The target is an Asp23/Gls24 family envelope stress response protein from Amycolatopsis.

Target sequence: MTTVAPRAVRRIAARAAREVGGVDGAVTAEATVDGEVTTLDIRLPVTYPAPIAATAERVRVHLRERAADLTGLRVERVDITIAGGAR

Starting antibody Fv, numbered sequentially along each chain: VH: QVQLKQSGAELVRPGASVKLSCKASGYSDTGYNMNWLKKRPGQGLEWIARINLILDVVYYNENFKDKATLTAEKSSSNVYMQLSSLTSEDSAVYFCARFPSGATSSSSYRRHVWGTGTTVTVSS VL: DIVMTQSQKFMSTSGGDRVSITCKTSQNVNNYLAWFQQKPGQSPKLLIYSGSNRATGVSDRFTGSGSGTEFIFTISYAQSEDLADYFCHQAYNSPLTFGAGTKLELK

Modelled complex:
């Protein structure tokens, strides 16, 4: 029985989030892993002029498949917090 | 197109060990999970283990944790499975296969591929 | 472990008829369900993934339906090329598990 370390999932999720257009800067990710399921919490920097809500939704959709593909875990939920809040 | 090439048939004695190989070749292969499976006549496929080459983690079926060991050589795109303490119950065809776990998209399933199988025969 | 049950070990066809195979799962697998075809001496071939999606190059004679704990695989009109072993597979949880298979034969 091997349990995937949450730190590895966090690194993968943060990198995957940066694949989405409008995301530029440091992405902070937290992950909880329970068996074959993970939940992601993402602090997302959205670069002007990208629309914040649309960009966050694209990240959520992308991470549900991309993080699952890379880790082999089911991504149950992706919670996104917009970093900085300005603009 | 990705192909999985498996090592040749093995005829081995009880109590011995054998190391089977599976090499990915072809186009860019972005799938990082390799599964090993056992098929005996008249029985369904049994999943043995999965190695994740990004996380460097192996997931074992509990029934095989003392039988099989998975390793990889990333530079040559080889994955290996060693079977130890062989008995007649280990005589089977062994497949390596790449298929999604955790993902449901068509792009994930496009990377689905099976090796040709390696027959292991344990003689008494 | 998630048990995959195919109640029919064998099914017969006269050719040209509709064949349906049921796979029941002991736990909800959502849509993490695939159907494979395997002919003697060959590797399994993916036909249906995610419950109902046909894999690339697979005939529209093959369909998948169902969700959760009950899934149905259908051949709309069976041909001689379809004589094979058919089994379901779940990728929801480890250990990954497979149905024991249903062998499609001529009457």
């Amino acid at each position: 029985m091997t349990t995937v370390a949450p730190r590895a999932v966090r690194r993968i999720a943060a990198r995957a989030a940066r694949e989405v257009g409008g995301v530029d800067g440091a992405v902070t990710a937290e992950a909880t892993v329970d068996g074959e399921v993970t939940t992601l919490d993402i602090r997302l920097p959205v670069t002007y002029p990208a629309p914040i809500a649309a960009t966050a939704e694209r990240v959520r959709v992308h991470l549900r498949e991309r993080a699952a593909d890379l880790t082999g875990l089911r991504v149950e939920r992706v919670d996104i917090t917009i970093a900085g809040g300005a603009r | 197109q990705v192909q999985l090439k498996q090592s040749g048939a093995e005829l081995v004695r009880p109590g011995a060990s054998v190391k089977l190989s599976c090499k990915a070749s072809g186009y860019s292969d972005t799938g990082y999970n390799m599964n090993w499976l056992k098929k005996r006549p008249g029985q369904g496929l049994e999943w043995i283990a999965r190695i994740n080459l990004i996380l460097d983690v192996v997931y074992y079926n509990e029934n095989f944790k003392d039988k099989a060991t998975l390793t990889a050589e990333k530079s040559s795109s080889n994955v290996y499975m060693q079977l130890s303490s062989l008995t007649s119950e280990d005589s089977a065809v062994y497949f390596c296969a790449r298929f999604p776990s955790g993902a449901t998209s068509s792009s994930s399933y496009r990377r689905h591929v099976w090796g040709t199988g390696t027959t292991v025969t344990v003689s008494s | 472990d998630i048990v995959m049950t195919q109640s029919q070990k064998f099914m017969s066809t006269s050719g040209g008829d509709r064949v349906s195979i049921t796979c029941k799962t002991s736990q909800n697998v959502n849509n993490y369900l695939a159907w494979f075809q395997q002919k003697p001496g060959q590797s399994p071939k993916l036909l249906i993934y995610s419950g109902s999606n046909r894999a690339t190059g697979v005939s529209d004679r093959f369909t998948g339906s169902g969700s959760g704990t009950e899934f149905i695989f259908t051949i709309s009109y069976a041909q001689s090329e379809d004589l094979a072993d058919y089994f379901c597979h779940q990728a929801y949880n480890s250990p990954l598990t497979f149905g024991a298979g249903t062998k499609l034969e001529l009457k």

All structures and effects on binding described here are computed predictions, not measurements.

## Variant 1: VH G102V

Q: VH Gly102, in CDR-H3, grazes target Ala68, Gly72, Leu73 and Arg74. In the computational model, does G102V tighten or loosen the complex?

A: It loosens the complex, and no reliable pose emerges. The loop may need glycine's small size or flexible backbone here. The starting design remains the incumbent, the best so far.

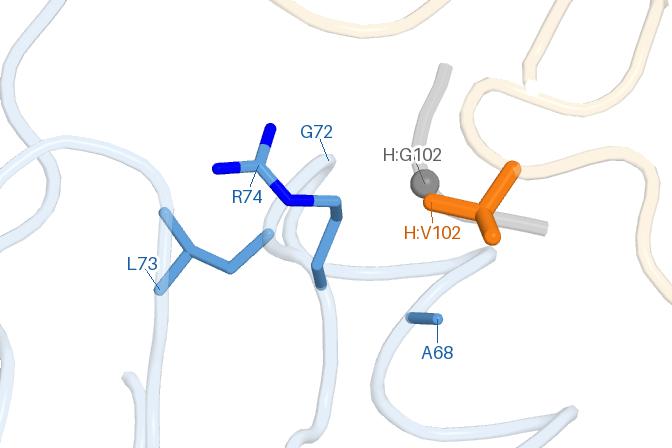
VH G102V near target Ala68, Gly72, Leu73 and Arg74, with the old side chain gray, the new one orange and target residues blue. These views use one predicted model apiece and draw its polar contacts as dashes; the description keeps to bonds found in a majority of the models.

## Variant 2: VL N93F

Q: VL Asn93, in CDR-L3, hydrogen-bonds to target Arg74. How would predicted binding shift with N93F?

A: It would probably strengthen, and this variant becomes the incumbent. Phe93 makes no lasting contact, and VL Ser94 loses its backbone hydrogen bond to target Glu36. However, VH Arg50 gains a salt bridge to Glu36 and a hydrogen bond to the target's Gly72 backbone, while VH Tyr32 packs against target Asp69. The benefit seems indirect, perhaps a resettling of the interface.

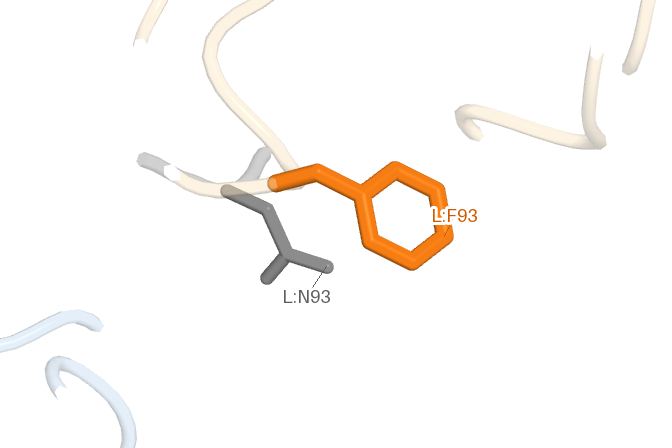
VL N93F, with the old binder laid onto the new pose and no target residue close enough to draw.

## Variant 3: VH T30S+I54L+S101Y+T104G

Q: VH Thr30 makes no steady contact, Ile54 packs against target Leu70, Ser101 brushes target Ala68 and Gly72, and Thr104 brushes target Glu65. Does T30S+I54L+S101Y+T104G leave predicted affinity intact?

A: No, it actually increases, and all four mutations carry forward. VH Tyr101 hydrogen-bonds to the target's Glu36 backbone and packs against Glu36, Leu73 and Arg74. VH Leu54 keeps the Leu70 contact, while Ser30 and Gly104 hold none. VL Tyr92 gains a hydrogen bond to Arg74, though VL Tyr32 leaves that residue and VH Arg111 loses its salt bridge to target Asp69. Tyrosine's reach is a plausible explanation, but no mutation is isolated.

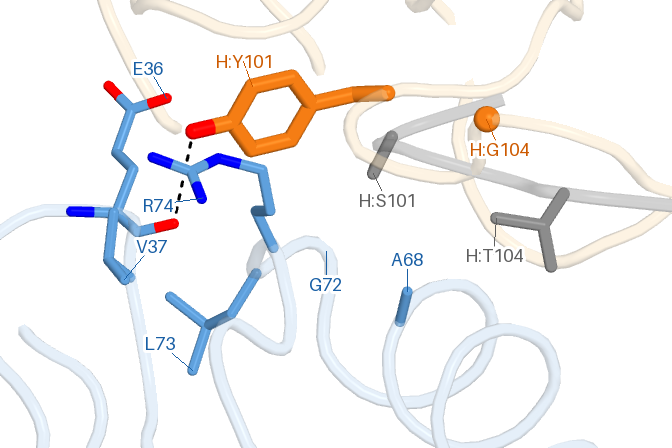
VH S101Y and T104G with target Glu36, Val37, Ala68, Gly72, Leu73 and Arg74.

## Variant 4: VL L96Y

Q: VL Leu96, in CDR-L3, has no stable target contact. Is L96Y expected to increase affinity?

A: No; a large decrease is expected, so the incumbent stays. Tyr96 hydrogen-bonds to target Glu36, but VH Tyr101 loses both its contacts with that residue, and VH Tyr59 stops packing against target Gly72. The new ring probably crowds a site that is already well served.

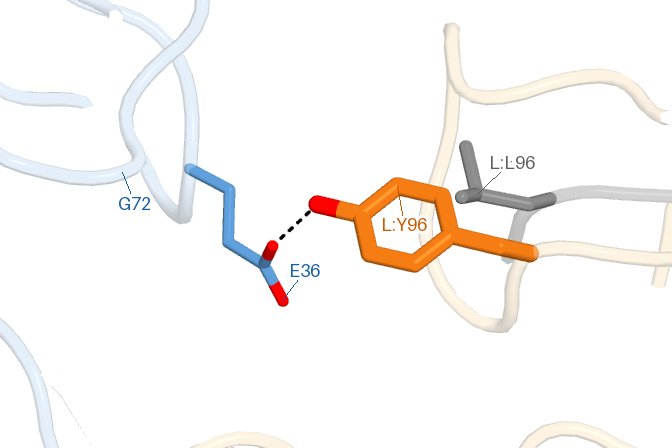
VL L96Y with target Glu36 and Gly72.

## Variant 5: VH G31E+R50I+Y59R+Y101I

Q: VH Gly31 grazes target Asp69, while Arg50 and Tyr101 both grip target Glu36 and the loop from Gly72 to Arg74. VH Tyr59 packs against target Val4, Glu36, Gly72 and Leu73 and hydrogen-bonds to the Thr71 backbone. Any predicted binding penalty from G31E+R50I+Y59R+Y101I?

A: Yes, a heavy one, and the set is dropped. VH Glu31 puts a like charge beside Asp69, Ile50 forfeits the salt bridge, and Ile101 packs only against Gly72. VH Arg59 touches Glu36 and bonds to the Gly72 backbone. Repulsion and lost contacts could both contribute.

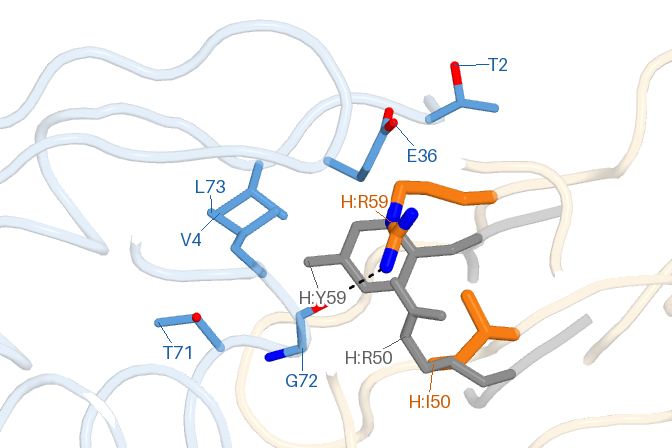
VH Y59R and R50I with target Thr2, Val4, Glu36, Thr71, Gly72 and Leu73.

## Variant 6: VH L54Y+L55N+Y59M, VL Y92G

Q: In CDR-H2, VH Leu54 rests on target Leu70, Leu55 on target Ile12 and Thr71, and Tyr59 spans Val4, Glu36 and Thr71 to Leu73. VL Tyr92 stacks against target Arg74 and hydrogen-bonds to it. Does VH L54Y+L55N+Y59M with VL Y92G weaken the modelled interaction?

A: Yes, greatly, and the incumbent stands. VH Tyr54 reaches Ile12 as well as Leu70, and Asn55 bonds to the Leu70 and Thr71 backbone. But VH Met59 touches only Glu36, and VL Gly92 keeps just a backbone bond to Arg74. Losing two aromatic rings may outweigh the gains, though the blame cannot be divided.

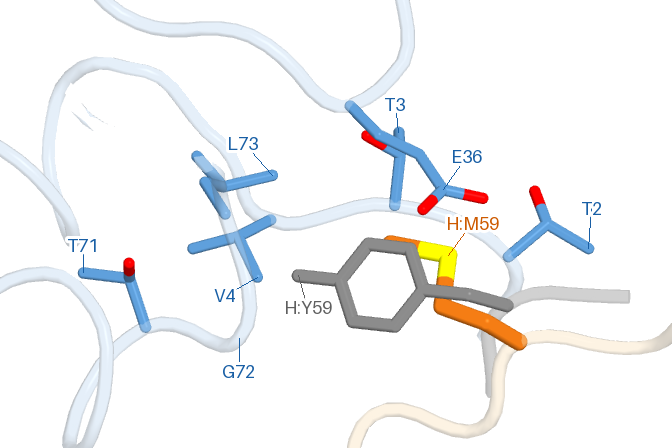
VH Y59M with target Thr2, Thr3, Val4, Glu36, Thr71, Gly72 and Leu73.

## Variant 7: VH S107N

Q: VH Ser107, in CDR-H3, skims target Glu65. In the model, does S107N tighten or loosen the complex?

A: Neither; the modelled complex is about as tight as before, and the mutation is not kept. Asn107 skims Glu65 too, suggesting a peripheral position that accepts either polar residue.

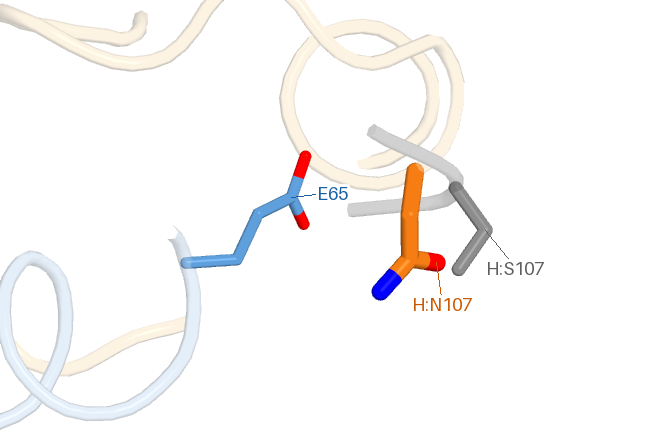
VH S107N with target Glu65.

## Variant 8: VH S106D

Q: The neighboring VH Ser106 has no steady target contact. How would computed binding shift with S106D?

A: It would likely weaken, so serine stays. Asp106 also makes no contact, yet VH Tyr101 loses its hydrogen bond to the target's Glu36 backbone, and VL Tyr92 loses one to target Arg74. A negative charge near target Glu65 may be unwelcome, but no direct contact explains the result.

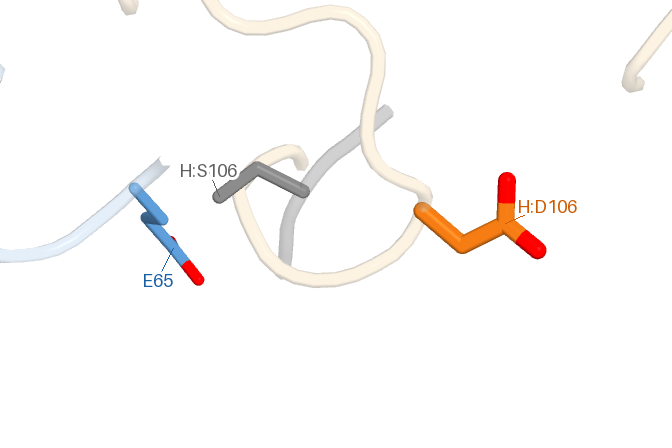
VH S106D with target Glu65.

## Variant 9: VH L55D

Q: VH Leu55 lies against Ile12 and Thr71, both in target helices. Does L55D leave predicted affinity intact?

A: No, it drops sharply, with no dependable pose, and leucine is retained. This largely nonpolar patch probably cannot repay the cost of stripping water from a carboxylate.

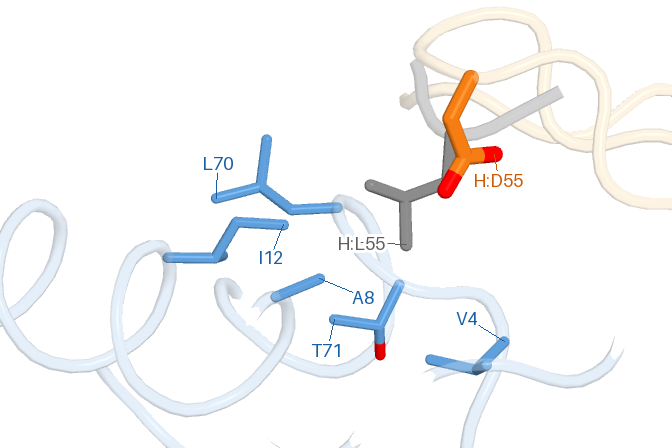
VH L55D laid onto the earlier design's pose, with target Val4, Ala8, Ile12, Leu70 and Thr71.

## Variant 10: VH Y59I

Q: VH Tyr59 contacts target Val4, Glu36, Gly72, Leu73 and the Thr71 backbone. Is Y59I expected to increase affinity?

A: No; a steep decrease is expected, leaving the incumbent in place. Ile59 reaches only Glu36. VH Asn52 also stops packing against Thr71, and VH Tyr101 lets go of Glu36. Being hydrophobic seems insufficient here without tyrosine's length, flat ring and hydroxyl.

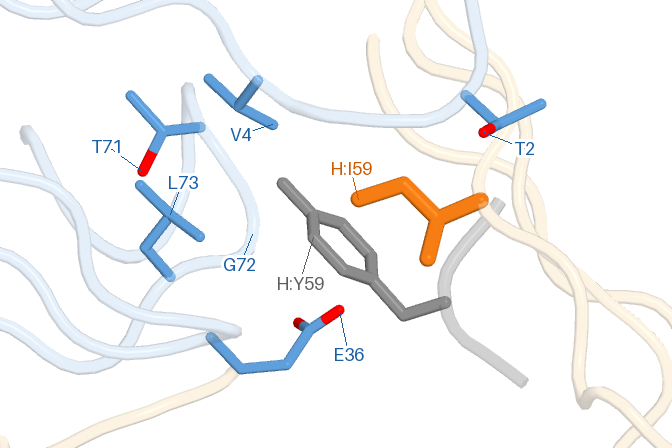
VH Y59I with target Thr2, Val4, Glu36, Thr71, Gly72 and Leu73.

## Variant 11: VH Y32K+S106D+S108P+R110G

Q: VH Tyr32, in CDR-H1, packs against target Leu70 and bonds through its backbone to target Asp69. VH Ser108 hydrogen-bonds to target Glu65, while Ser106 and Arg110 hold no contacts. Any predicted penalty from Y32K+S106D+S108P+R110G?

A: Yes, and the set is discarded. VH Lys32 keeps only the Leu70 contact, and Asp106 and Gly110 make none. VH Pro108, which cannot donate hydrogen bonds, merely grazes Glu65. That loss may matter, and S106D was already unfavorable alone.

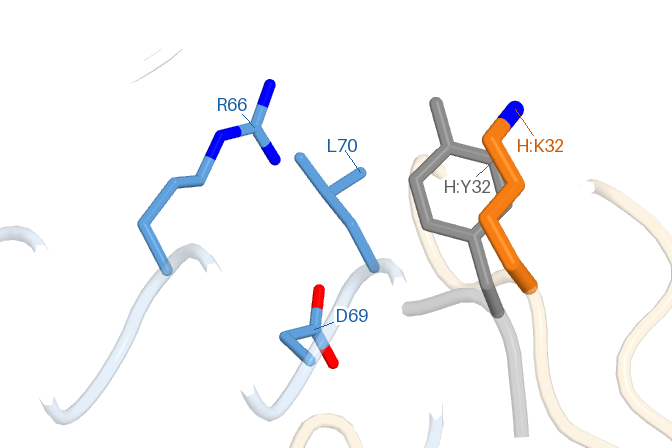
VH Y32K with target Arg66, Asp69 and Leu70.

## Variant 12: VH Y59R

Q: VH Tyr59 links target Val4, Glu36 and the stretch from Thr71 to Leu73. Does Y59R alone weaken the modelled interaction?

A: Yes, so tyrosine stays. Arg59 packs against Glu36 and bonds to the target's Thr2 backbone, but forms no salt bridge and gives up the other contacts. The loss is smaller than with isoleucine, perhaps because arginine is long and can still hydrogen-bond.

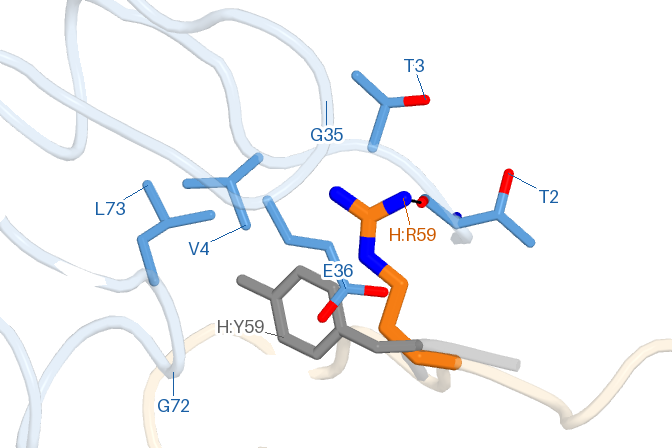
VH Y59R with target Thr2, Thr3, Val4, Gly35, Glu36, Gly72 and Leu73.

## Variant 13: VL Y92S

Q: VL Tyr92 holds target Arg74 through packing and both backbone and side-chain hydrogen bonds. In the model, does Y92S tighten or loosen the complex?

A: It loosens the complex greatly, no trustworthy pose is found, and the mutation is rejected. Serine keeps a hydroxyl, but probably lacks the reach and aromatic surface that suit arginine.

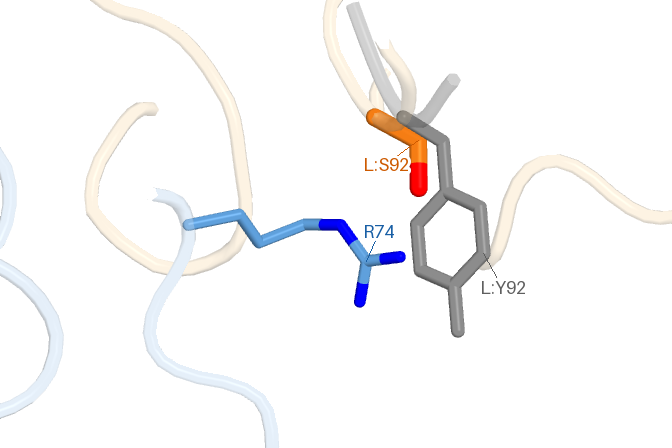
VL Y92S laid onto the earlier design's pose, with target Arg74.

## Variant 14: VH Y101A+A103P, VL N30G+G51A

Q: VH Tyr101 engages target Glu36, Leu73 and Arg74, whereas VH Ala103, VL Asn30 and VL Gly51 make no steady contacts. How would predicted binding shift with VH Y101A+A103P and VL N30G+G51A?

A: It would likely weaken, and the incumbent remains. VH Ala101 touches only target Asp69, VH Pro103 packs against Arg74, and neither new VL residue engages the target. Losing the tyrosine is a likely cause, though it is not tested alone.

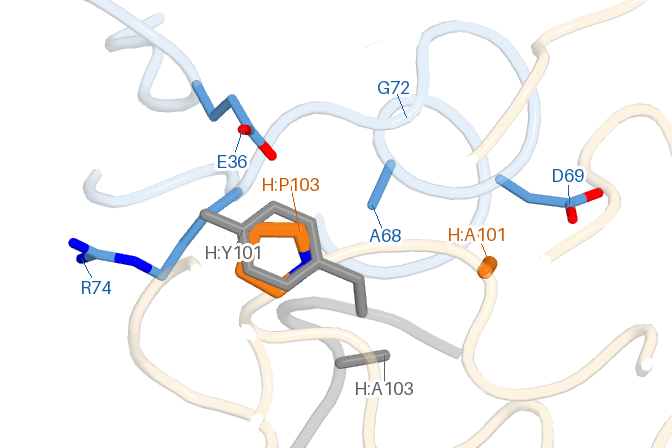
VH Y101A and A103P, with the old binder laid onto the new pose, near target Glu36, Ala68, Asp69, Gly72 and Arg74.

## Variant 15: VH Y32K

Q: VH Tyr32 rests on target Leu70 and makes a backbone hydrogen bond to target Asp69. Does Y32K alone leave predicted affinity intact?

A: No, it actually rises, giving a new incumbent. Lys32 loses the hydrogen bond but still packs against Leu70. VH Arg111 regains its salt bridge to Asp69, and the VH Gly104 backbone bonds to target Glu65. Positive charge may suit this acidic helix, although lysine forms no salt bridge itself. Its companions in variant 11 apparently masked the benefit.

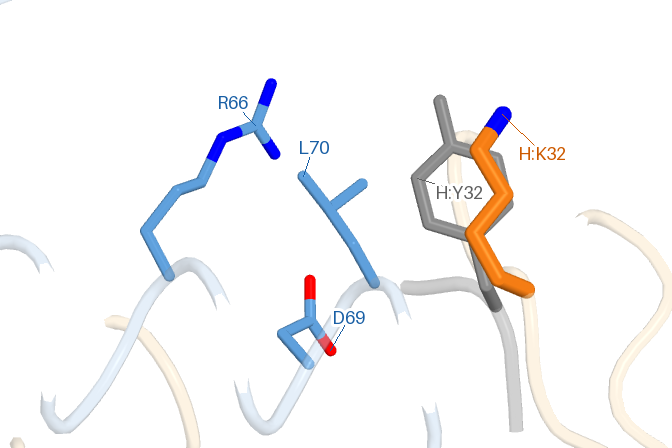
VH Y32K with target Arg66, Asp69 and Leu70.

## Variant 16: VH G102D

Q: VH Gly102 now lightly touches target Arg64 and Arg74. Is G102D expected to increase affinity?

A: No; a large decrease is expected, and glycine stays. Asp102 pairs with neither arginine, and adjacent VH Tyr101 loses its hold on target Glu36 and Arg74. As with valine, a side chain here may distort the loop.

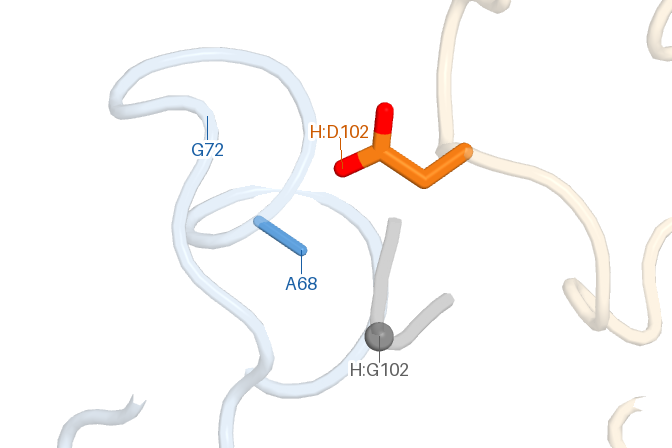
VH G102D, with the old binder laid onto the new pose, near target Ala68 and Gly72.

## What this target wants

The best design is variant 15, carrying VH T30S+Y32K+I54L+S101Y+T104G and VL N93F. It has a confidently modelled interface and is predicted to bind far better than the start.

Final sequence: VH: QVQLKQSGAELVRPGASVKLSCKASGYSDSGKNMNWLKKRPGQGLEWIARINLLLDVVYYNENFKDKATLTAEKSSSNVYMQLSSLTSEDSAVYFCARFPYGAGSSSSYRRHVWGTGTTVTVSS VL: DIVMTQSQKFMSTSGGDRVSITCKTSQNVNNYLAWFQQKPGQSPKLLIYSGSNRATGVSDRFTGSGSGTEFIFTISYAQSEDLADYFCHQAYFSPLTFGAGTKLELK

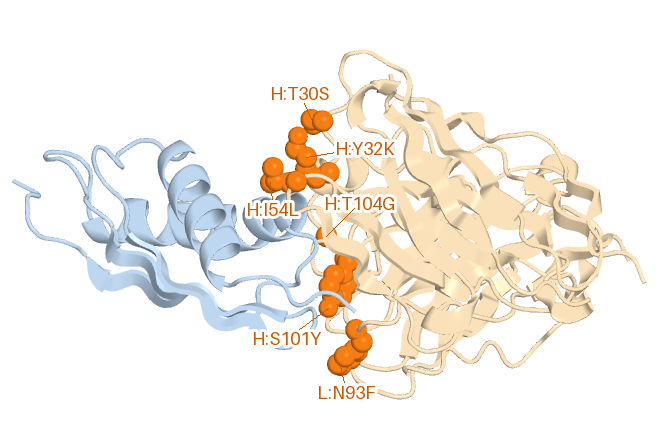
The whole final complex, with the target pale blue, the binder pale orange and side chains that differ from the start as orange spheres.

The predictions favor tyrosines at VH 59, VH 101 and VL 92, which together cover target Glu36 and the stretch from Thr71 to Arg74, with VH Arg50 supplying a salt bridge to Glu36. They favor nonpolar residues at VH 54 and 55 against target Ile12, Leu70 and Thr71, beside the backbone hydrogen bonds made by VH Asn52. Along the helix bearing target Glu65 and Asp69, they favor positive charges and hydrogen-bond donors: VH Lys32, Arg111, Ser105 and Ser108. Phenylalanine at VL 93 appears to help indirectly.

They argue against replacing those tyrosines, adding a side chain at VH Gly102, crowding target Glu36 from VL 96, or placing aspartate at VH 55 or 106.